# Designing a minibinder for a Rickettsiales host attachment protein

The target is a host attachment protein from Rickettsiales, or possibly one domain of it.

Target sequence: MTYKLVLVIDSKFAKIYEAEGLRLKNLISEYKADELGISHKKQSLRTGFKKLAGGSSHFFDPHTETKDIERDDFSKKISDIIKSMLKEKSFSEIILIASPKVLNLMRKYISKISNIAVKEIAKDLINSNDEQIEKVAFS

Starting binder: SFFRMLSKKDLKKLEKLYREYVKDAPKDEKKAAKAFERKIRRKYGKSGKMSEKQIRLLLLQVKIFKVLFPDDPEERHKFFVRQFEKNL

Predicted starting complex, target first:
């Protein structure tokens, strides 16, 4: 019997499903980034600081840097949740469904997990219903 | 949510059991976790109010709360309550 773990994630929300065969069987859990304390960092990042990279202007954009920090923190927290779920049950595969930017962040943390296949799907399905997520995950 | 099968009274009892775990965890995490699991199985497993699958999911969530807030038992309790109010 083969179980798969399906993660649908964007920068603010994550949905984690258990799947069997080609069907989503259960929504294991869902998380909001603000519930994990990530949005608290917005208030402390009002300091302006200058980017030194040659391809950018001297103009600071604290909102953009705050969002990058939040995305990385959320991705890391979700990856730690995934690792905990893998300790509790045997899964043959993780299916990651997210935009390319979020996939890159998740890959950074998920690649450290040995002995599991990872399938990536570059689609933002966070607002999709379970039927559409299932079709995309197993198409 | 896997908590939707419980009455409001039973959810309050569950929250109280989790509060006991949170209070005891700084002294001895393993002992507190084992006591919480035993009480959950006794009150909700034997009565049939939660299936074995639901109990395992609850215990998984408790482990996840520690992963999310490793040094802050009060934040773990606040997070549990939010899950109860929004998704339970």
């Amino acid at each position: 019997m083969t179980y798969k773990l399906v993660l649908v994630i964007d920068s603010k929300f994550a949905k984690i499903y258990e799947a069997e065969g080609l069907r989503l069987k259960n929504l294991i859990s869902e998380y909001k980034a603000d519930e994990l304390g990530i949005s608290h960092k917005k208030q402390s990042l009002r300091t302006g600081f200058k980017k030194l990279a040659g391809g950018s202007s001297h103009f600071f954009d604290p909102h953009t840097e705050t969002k990058d920090i939040e995305r990385d923190d959320f991705s890391k927290k979700i990856s730690d949740i995934i690792k905990s779920m893998l300790k509790e049950k045997s899964f043959s595969e993780i299916i990651l469904i997210a935009s390319p930017k979020v996939l890159n962040l998740m890959r950074k943390y998920i690649s450290k997990i040995s002995n599991i296949a990872v399938k990536e799907i570059a689609k933002d399905l966070i607002n999709s219903n379970d039927e559409q997520i299932e079709k995309v995950a197993f198409s | 949510s896997f908590f939707r099968m419980l009455s409001k009274k039973d959810l309050k009892k569950l929250e109280k059991l989790y509060r006991e775990y949170v209070k005891d965890a700084p002294k001895d995490e393993k002992k507190a976790a084992k006591a919480f699991e035993r009480k959950i199985r006794r009150k909700y497993g034997k009565s049939g109010k939660m299936s074995e699958k639901q109990i395992r999911l609850l215990l998984l969530q408790v482990k996840i709360f520690k992963v999310l807030f490793p040094d802050d038992p009060e934040e773990r309790h606040k997070f549990f309550v939010r899950q109860f109010e929004k998704n339970l």

Every structure here is predicted, and every binding outcome is computed from those structures rather than measured.

## Mutant 1

Is a binder carrying Q61->R and V67->L worse at binding the target than the starting design, our baseline?

Prediction: Yes, it is worse.

In the binder's third helix, Q61 hydrogen-bonds to target Y31 and V67 rests against target D80. The mutant has no reliable modelled pose. Both replacements are larger and may crowd the interface, but their effects cannot be separated.

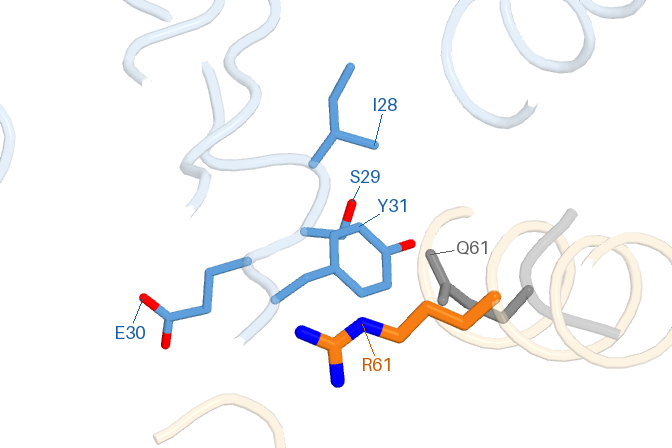
Q61->R near target I28, S29, E30 and Y31, with the old side chain in gray, the new one in orange and target residues in blue. The close-ups each come from a single predicted structure, whose polar contacts are dashed; only those that persist from model to model count as bonds in the text.

## Mutant 2

What does L68->K do to complex formation?

Prediction: Complex formation is disfavoured.

Binder L68, also in helix 3, lies against target L36 and I81. With lysine, the binder cannot be placed with confidence. Burying a charge among hydrophobic side chains is costly, which probably explains the loss.

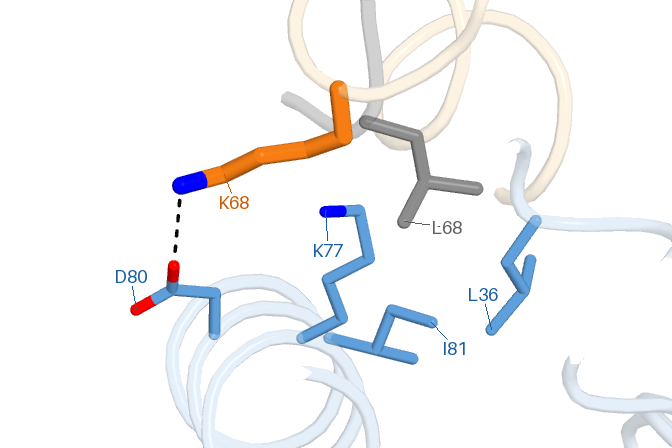
L68->K beside target L36, K77, D80 and I81.

## Mutant 3

Hypothetically, would Q61->F make this binder worse or better?

Prediction: Worse.

Phenylalanine cannot replace the hydrogen bond from binder Q61 to target Y31, and no dependable pose emerges. A ring might seem a natural partner for tyrosine, but this spot appears to prefer something smaller and polar.

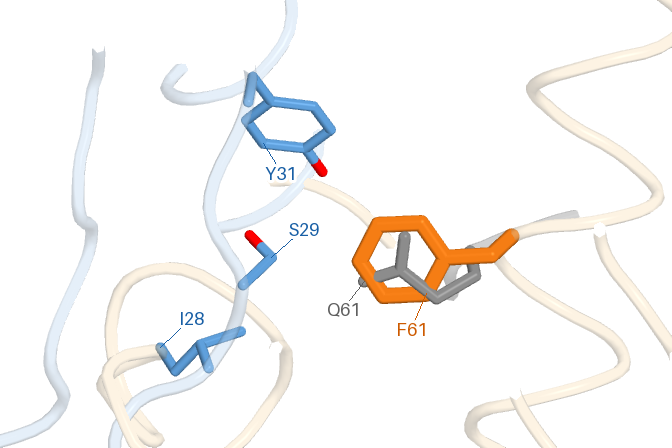
Q61->F laid onto the earlier design's pose, with target I28, S29 and Y31.

## Mutant 4

Would ordering Q61->N give us a better binder than we have now?

Prediction: No, an equivalent binder.

The shorter amide trades target Y31 for a hydrogen bond to the backbone of target I28, while binder L57 settles against target N26. The exchange seems roughly even, and the baseline keeps Q61.

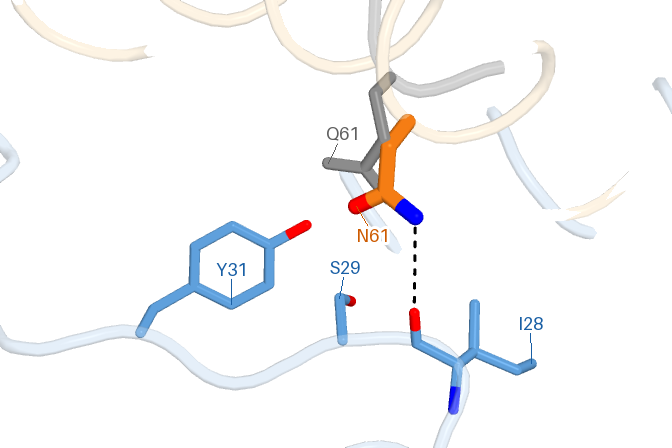
Q61->N with target I28, S29 and Y31.

## Mutant 5

What verdict would you give K63->R?

Prediction: Neutral; binding is about flat.

Binder K63, in helix 3, lies along target E88 and forms a salt bridge with it. Arginine keeps the bridge and hydrogen-bonds to the backbone of target S84, but the packing on E88 goes, as does that of binder F79 on target Y31. Either positive side chain seems to serve, and K63 stays.

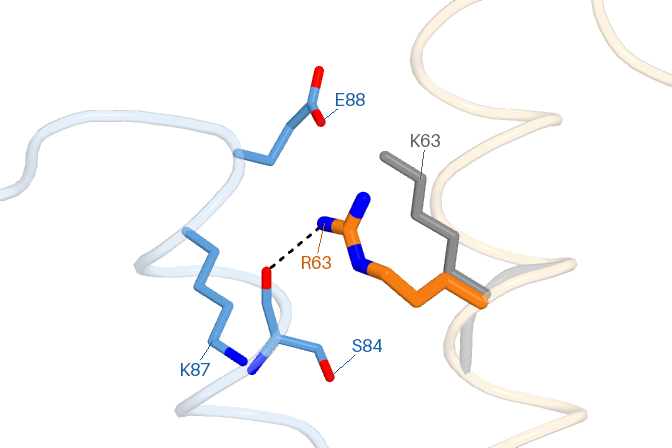
K63->R with target S84, K87 and E88.

## Mutant 6

Is the L60->K mutant worse at binding than the baseline?

Prediction: Yes, it is worse.

Binder L60, in helix 3, sits against target M85 and E88. Lysine could in principle pair with the glutamate, yet the pose becomes uncertain. Leucine's compact, nonpolar fit beside the methionine probably matters more.

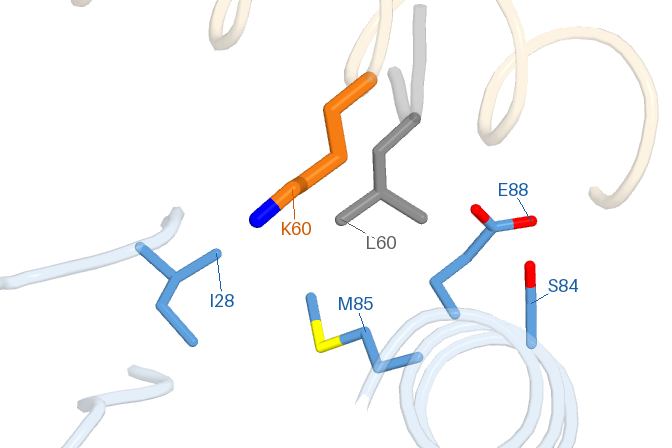
L60->K among target I28, S84, M85 and E88.

## Mutant 7

How do F69->V and R82->E together affect complex formation?

Prediction: Complex formation is disfavoured.

Binder F69, in a loop, covers target L36, and R82, in helix 4, hydrogen-bonds to the backbone of target E35. The mutant yields no trustworthy pose. Valine may fall short of L36, and glutamate may be repelled by E35; either could be responsible.

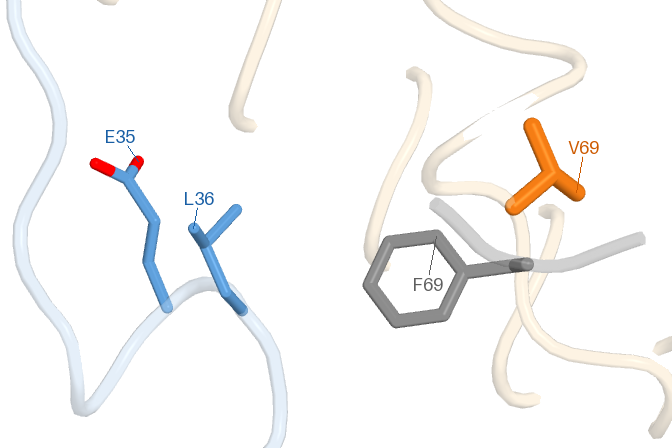
F69->V with target E35 and L36.

## Mutant 8

Would L60->F with I64->V make the binder worse or better?

Prediction: Worse.

Binder L60 meets target M85 and E88, while I64, a helical turn along, meets target I81 and M85. Both positions stay hydrophobic, yet the placement becomes unreliable. Shape evidently matters too, though we cannot tell whether the added ring or the lost methyl group does the harm.

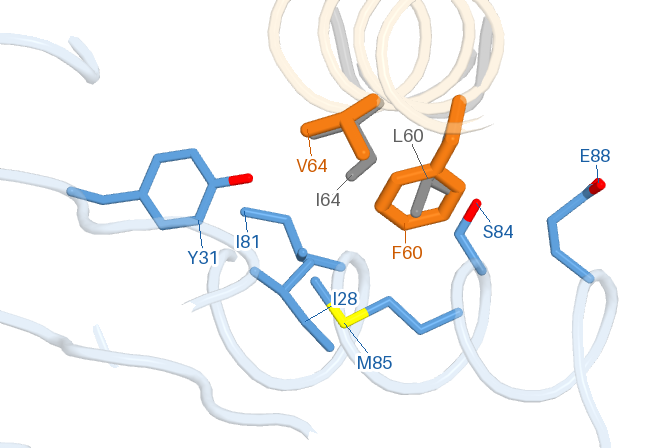
L60->F and I64->V with target I28, Y31, I81, S84, M85 and E88.

## Mutant 9

Would ordering L60->Y get us a better binder?

Prediction: No, a worse binder.

Leucine's packing on target M85 and E88 gives way to a complex that cannot be modelled with assurance. Taken with the lysine and phenylalanine mutants, this suggests that binder position 60 suits a medium-sized aliphatic side chain.

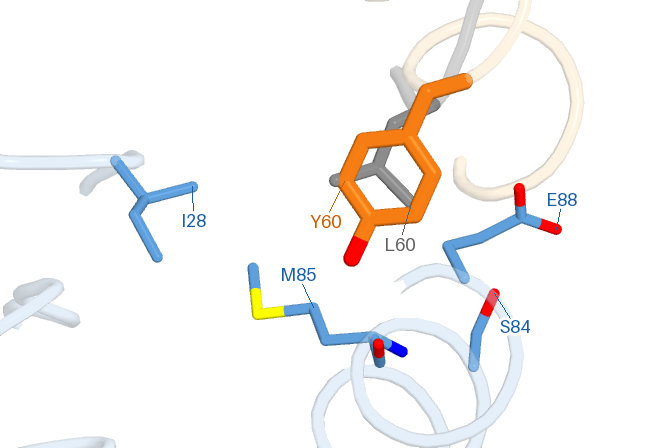
L60->Y among target I28, S84, M85 and E88.

## Mutant 10

What is your verdict on L57->N combined with Q61->N?

Prediction: Favourable; binding goes up.

Binder L57, in helix 3, only grazes target I28. Asparagine there hydrogen-bonds to target N26 and the backbone of target L27, while N61 again swaps target Y31 for the I28 backbone. Binder V67 also comes to rest on target S84.

An amide can both donate and accept hydrogen bonds, which suits exposed backbone along a strand. Since Q61->N alone was neutral, the gain probably comes from N57, perhaps with help from N61. Both enter the baseline.

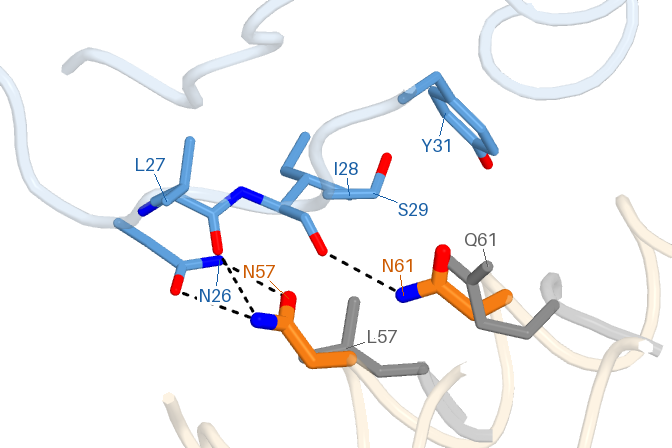
L57->N and Q61->N along target N26, L27, I28, S29 and Y31.

## Mutant 11

Does N57->Q bind worse than this baseline?

Prediction: Yes, it is worse.

Glutamine offers the same amide, one carbon farther out, but no convincing pose results. The hydrogen bonds from binder N57 to target N26 and the L27 backbone probably depend on asparagine's reach.

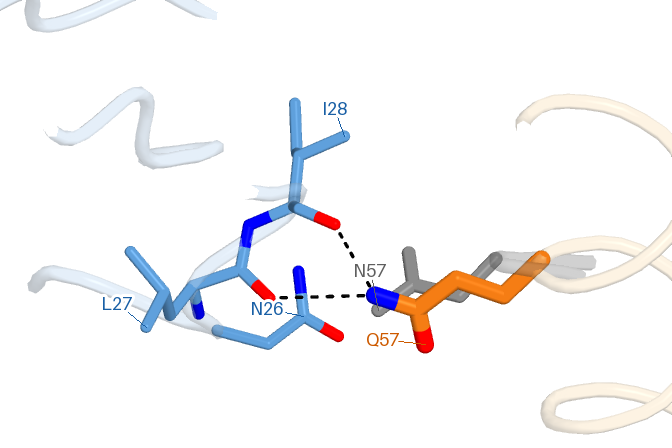
N57->Q with target N26, L27 and I28.

## Mutant 12

What do you expect E75->R to do to complex formation?

Prediction: Complex formation is favoured.

Binder E75, in helix 4, has no lasting contact with the target, and arginine only brushes target E35, L36 and G37. Nearby, binder R82 now lies against E35 and takes over the salt bridge from binder K86, though it also approaches the positive target K32. Reversing the charge near an acidic patch may help more than any direct contact does. R75 joins the baseline.

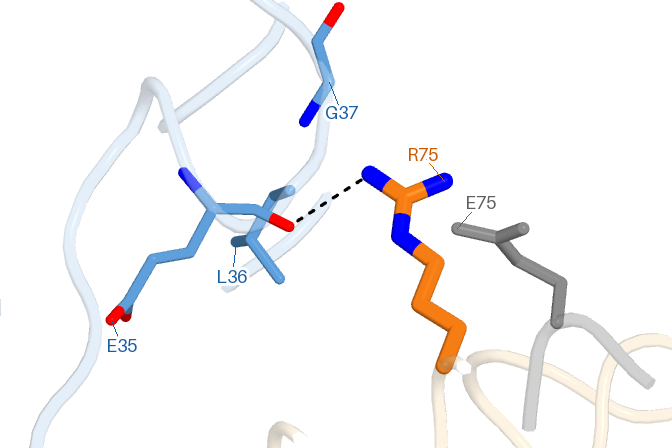
E75->R near target E35, L36 and G37.

## Mutant 13

Suppose we make F79->G and R82->Y: is the binder worse or better?

Prediction: Worse.

In helix 4, binder F79 packs against target Y31, E35 and L36, whereas glycine scarcely reaches E35. Y82 lies on target K32 and E35 but lacks arginine's salt bridge to E35 and hydrogen bond to the target E30 backbone.

Helix 3 contacts shift too: binder N61 moves from the target's I28 backbone to Y31, and binder F65 meets Y31 and E35. Lost packing, lost charge pairing and glycine's tendency to loosen helices could all contribute.

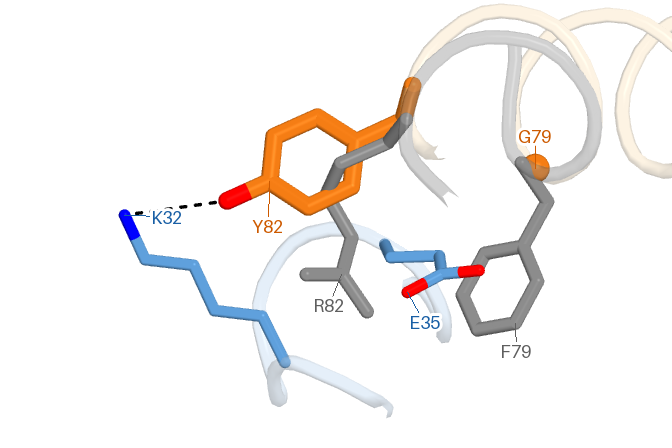
F79->G and R82->Y with target K32 and E35, the old binder laid onto the new pose.

## Mutant 14

Would an order for N57->I with N61->H bring a better binder?

Prediction: No, a far worse binder.

In the baseline, binder N57 hydrogen-bonds to target N26, and both asparagines bond to the backbone of target I28. The mutant has no credible pose. Isoleucine's side chain cannot hydrogen-bond and histidine is bulkier than asparagine, so either or both may break this network.

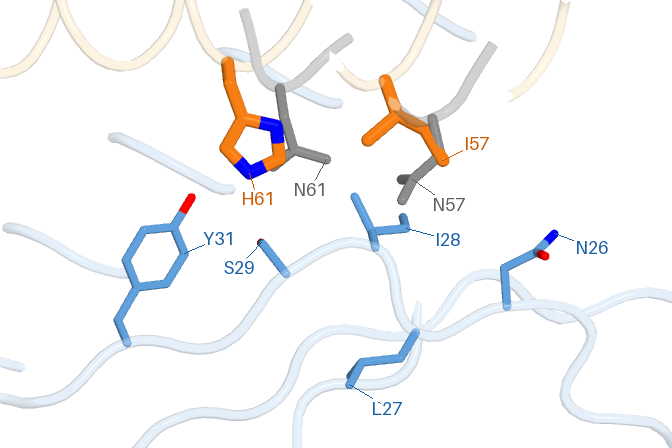
N57->I and N61->H along target N26, L27, I28, S29 and Y31.

## Mutant 15

How would you judge F79->L?

Prediction: Favourable; binding goes up.

Leucine keeps phenylalanine's contacts with target Y31 and E35 but lets go of L36. Binder F65 now reaches Y31 and binder F69 reaches target K77, while binder L68 leaves Y31 and L36, and binder K63 stops packing on target E88. A smaller hydrophobic residue may let its neighbours settle, though these mixed changes do not clearly explain the gain. L79 is carried forward.

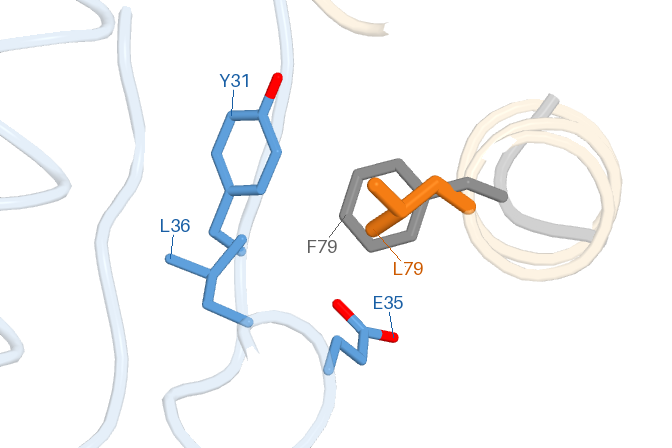
F79->L with target Y31, E35 and L36.

## Mutant 16

Is the mutant with F3->Y and K53->E worse at binding than the baseline?

Prediction: No, it is better.

Binder position 3, in a loop, makes no persistent target contact with either ring. In helix 3, K53 touches target N26 and hydrogen-bonds to the backbone of target K25, whereas E53 hydrogen-bonds to the target's own Y3.

Binder N57 switches from target N26 and L27 to target E18. Binder L60 gains packing on target M85 and binder Q83 on target S29, while binder F69 leaves target K77. Removing a positive charge near K25 could help, but neither mutation is tested alone. Both enter the baseline.

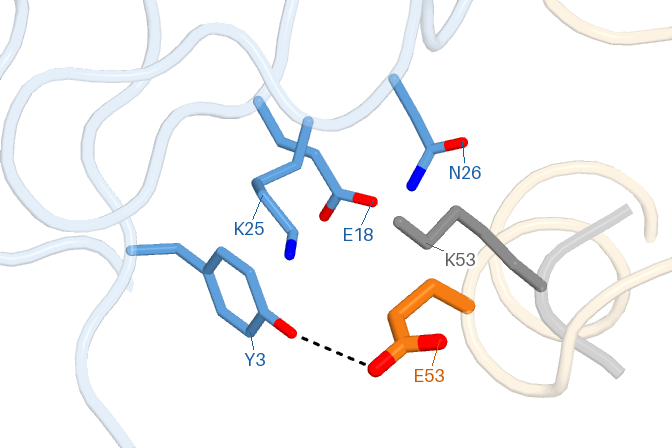
K53->E with target Y3, E18, K25 and N26.

## Mutant 17

What effect does N57->E have on complex formation?

Prediction: Complex formation is strongly disfavoured.

Binder N57 now hydrogen-bonds to target E18 and K89 and rests on target I28. Glutamate still touches I28 and gains a hydrogen bond to target N26, but it loses the bonds to E18 and K89 and puts a negative charge beside E18. Repulsion is a likely cause, and extra length may add to it, as the glutamine mutant suggests.

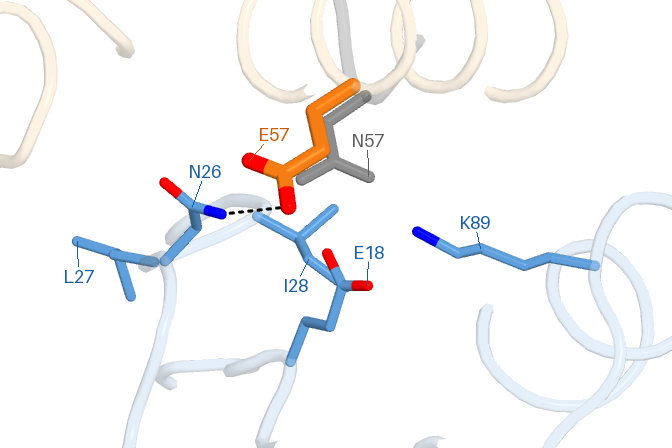
N57->E among target E18, N26, L27, I28 and K89.

## The best design

Mutant 16 is the best overall, carrying F3->Y, K53->E, L57->N, Q61->N, E75->R and F79->L. It has a confidently modelled interface and is predicted to bind far better than the starting design.

Final binder: SFYRMLSKKDLKKLEKLYREYVKDAPKDEKKAAKAFERKIRRKYGKSGKMSEEQIRNLLLNVKIFKVLFPDDPERRHKLFVRQFEKNL

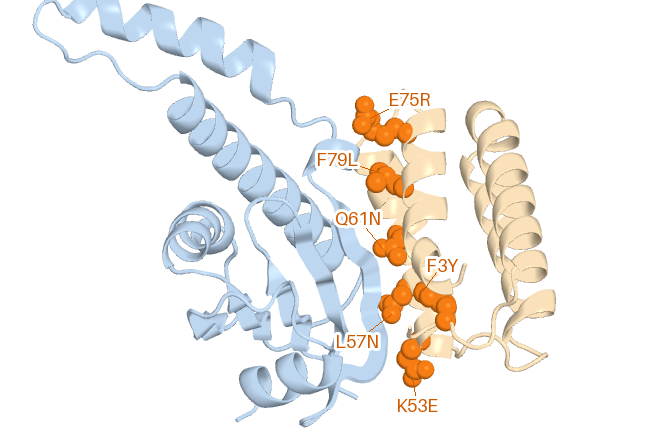
The final complex, with the target in pale blue, the binder in pale orange and side chains that differ from the start as orange spheres.

## What does this target want from a binder?

The predictions favour a closely fitted hydrophobic core. Binder L60, I64 and L68 cover the target helix bearing I81 and M85, binder F65 and L79 meet target Y31, and binder F69 covers target L36. Leucine is preferred to phenylalanine at 79. Binder F2, never varied, adds packing around target Y17, K25, N26, L27 and D130.

Along the target's strands, the predictions favour short, neutral amides: binder N57 between target E18 and K89, and binder N61 at the backbone of target I28. Binder E53, introduced as one of a pair, reaches target Y3.

Facing the target's acidic residues, they favour positive side chains: lysine or arginine at binder 63 for target E88, and binder R75, R82 and K86 around target E35 and E30.

They disfavour lysine at binder 60 or 68, aromatic rings at 60 or 61, and glutamine or especially glutamate at 57. Paired mutations also caution, less directly, against stripping the side chain from 79 or the positive charge from 82.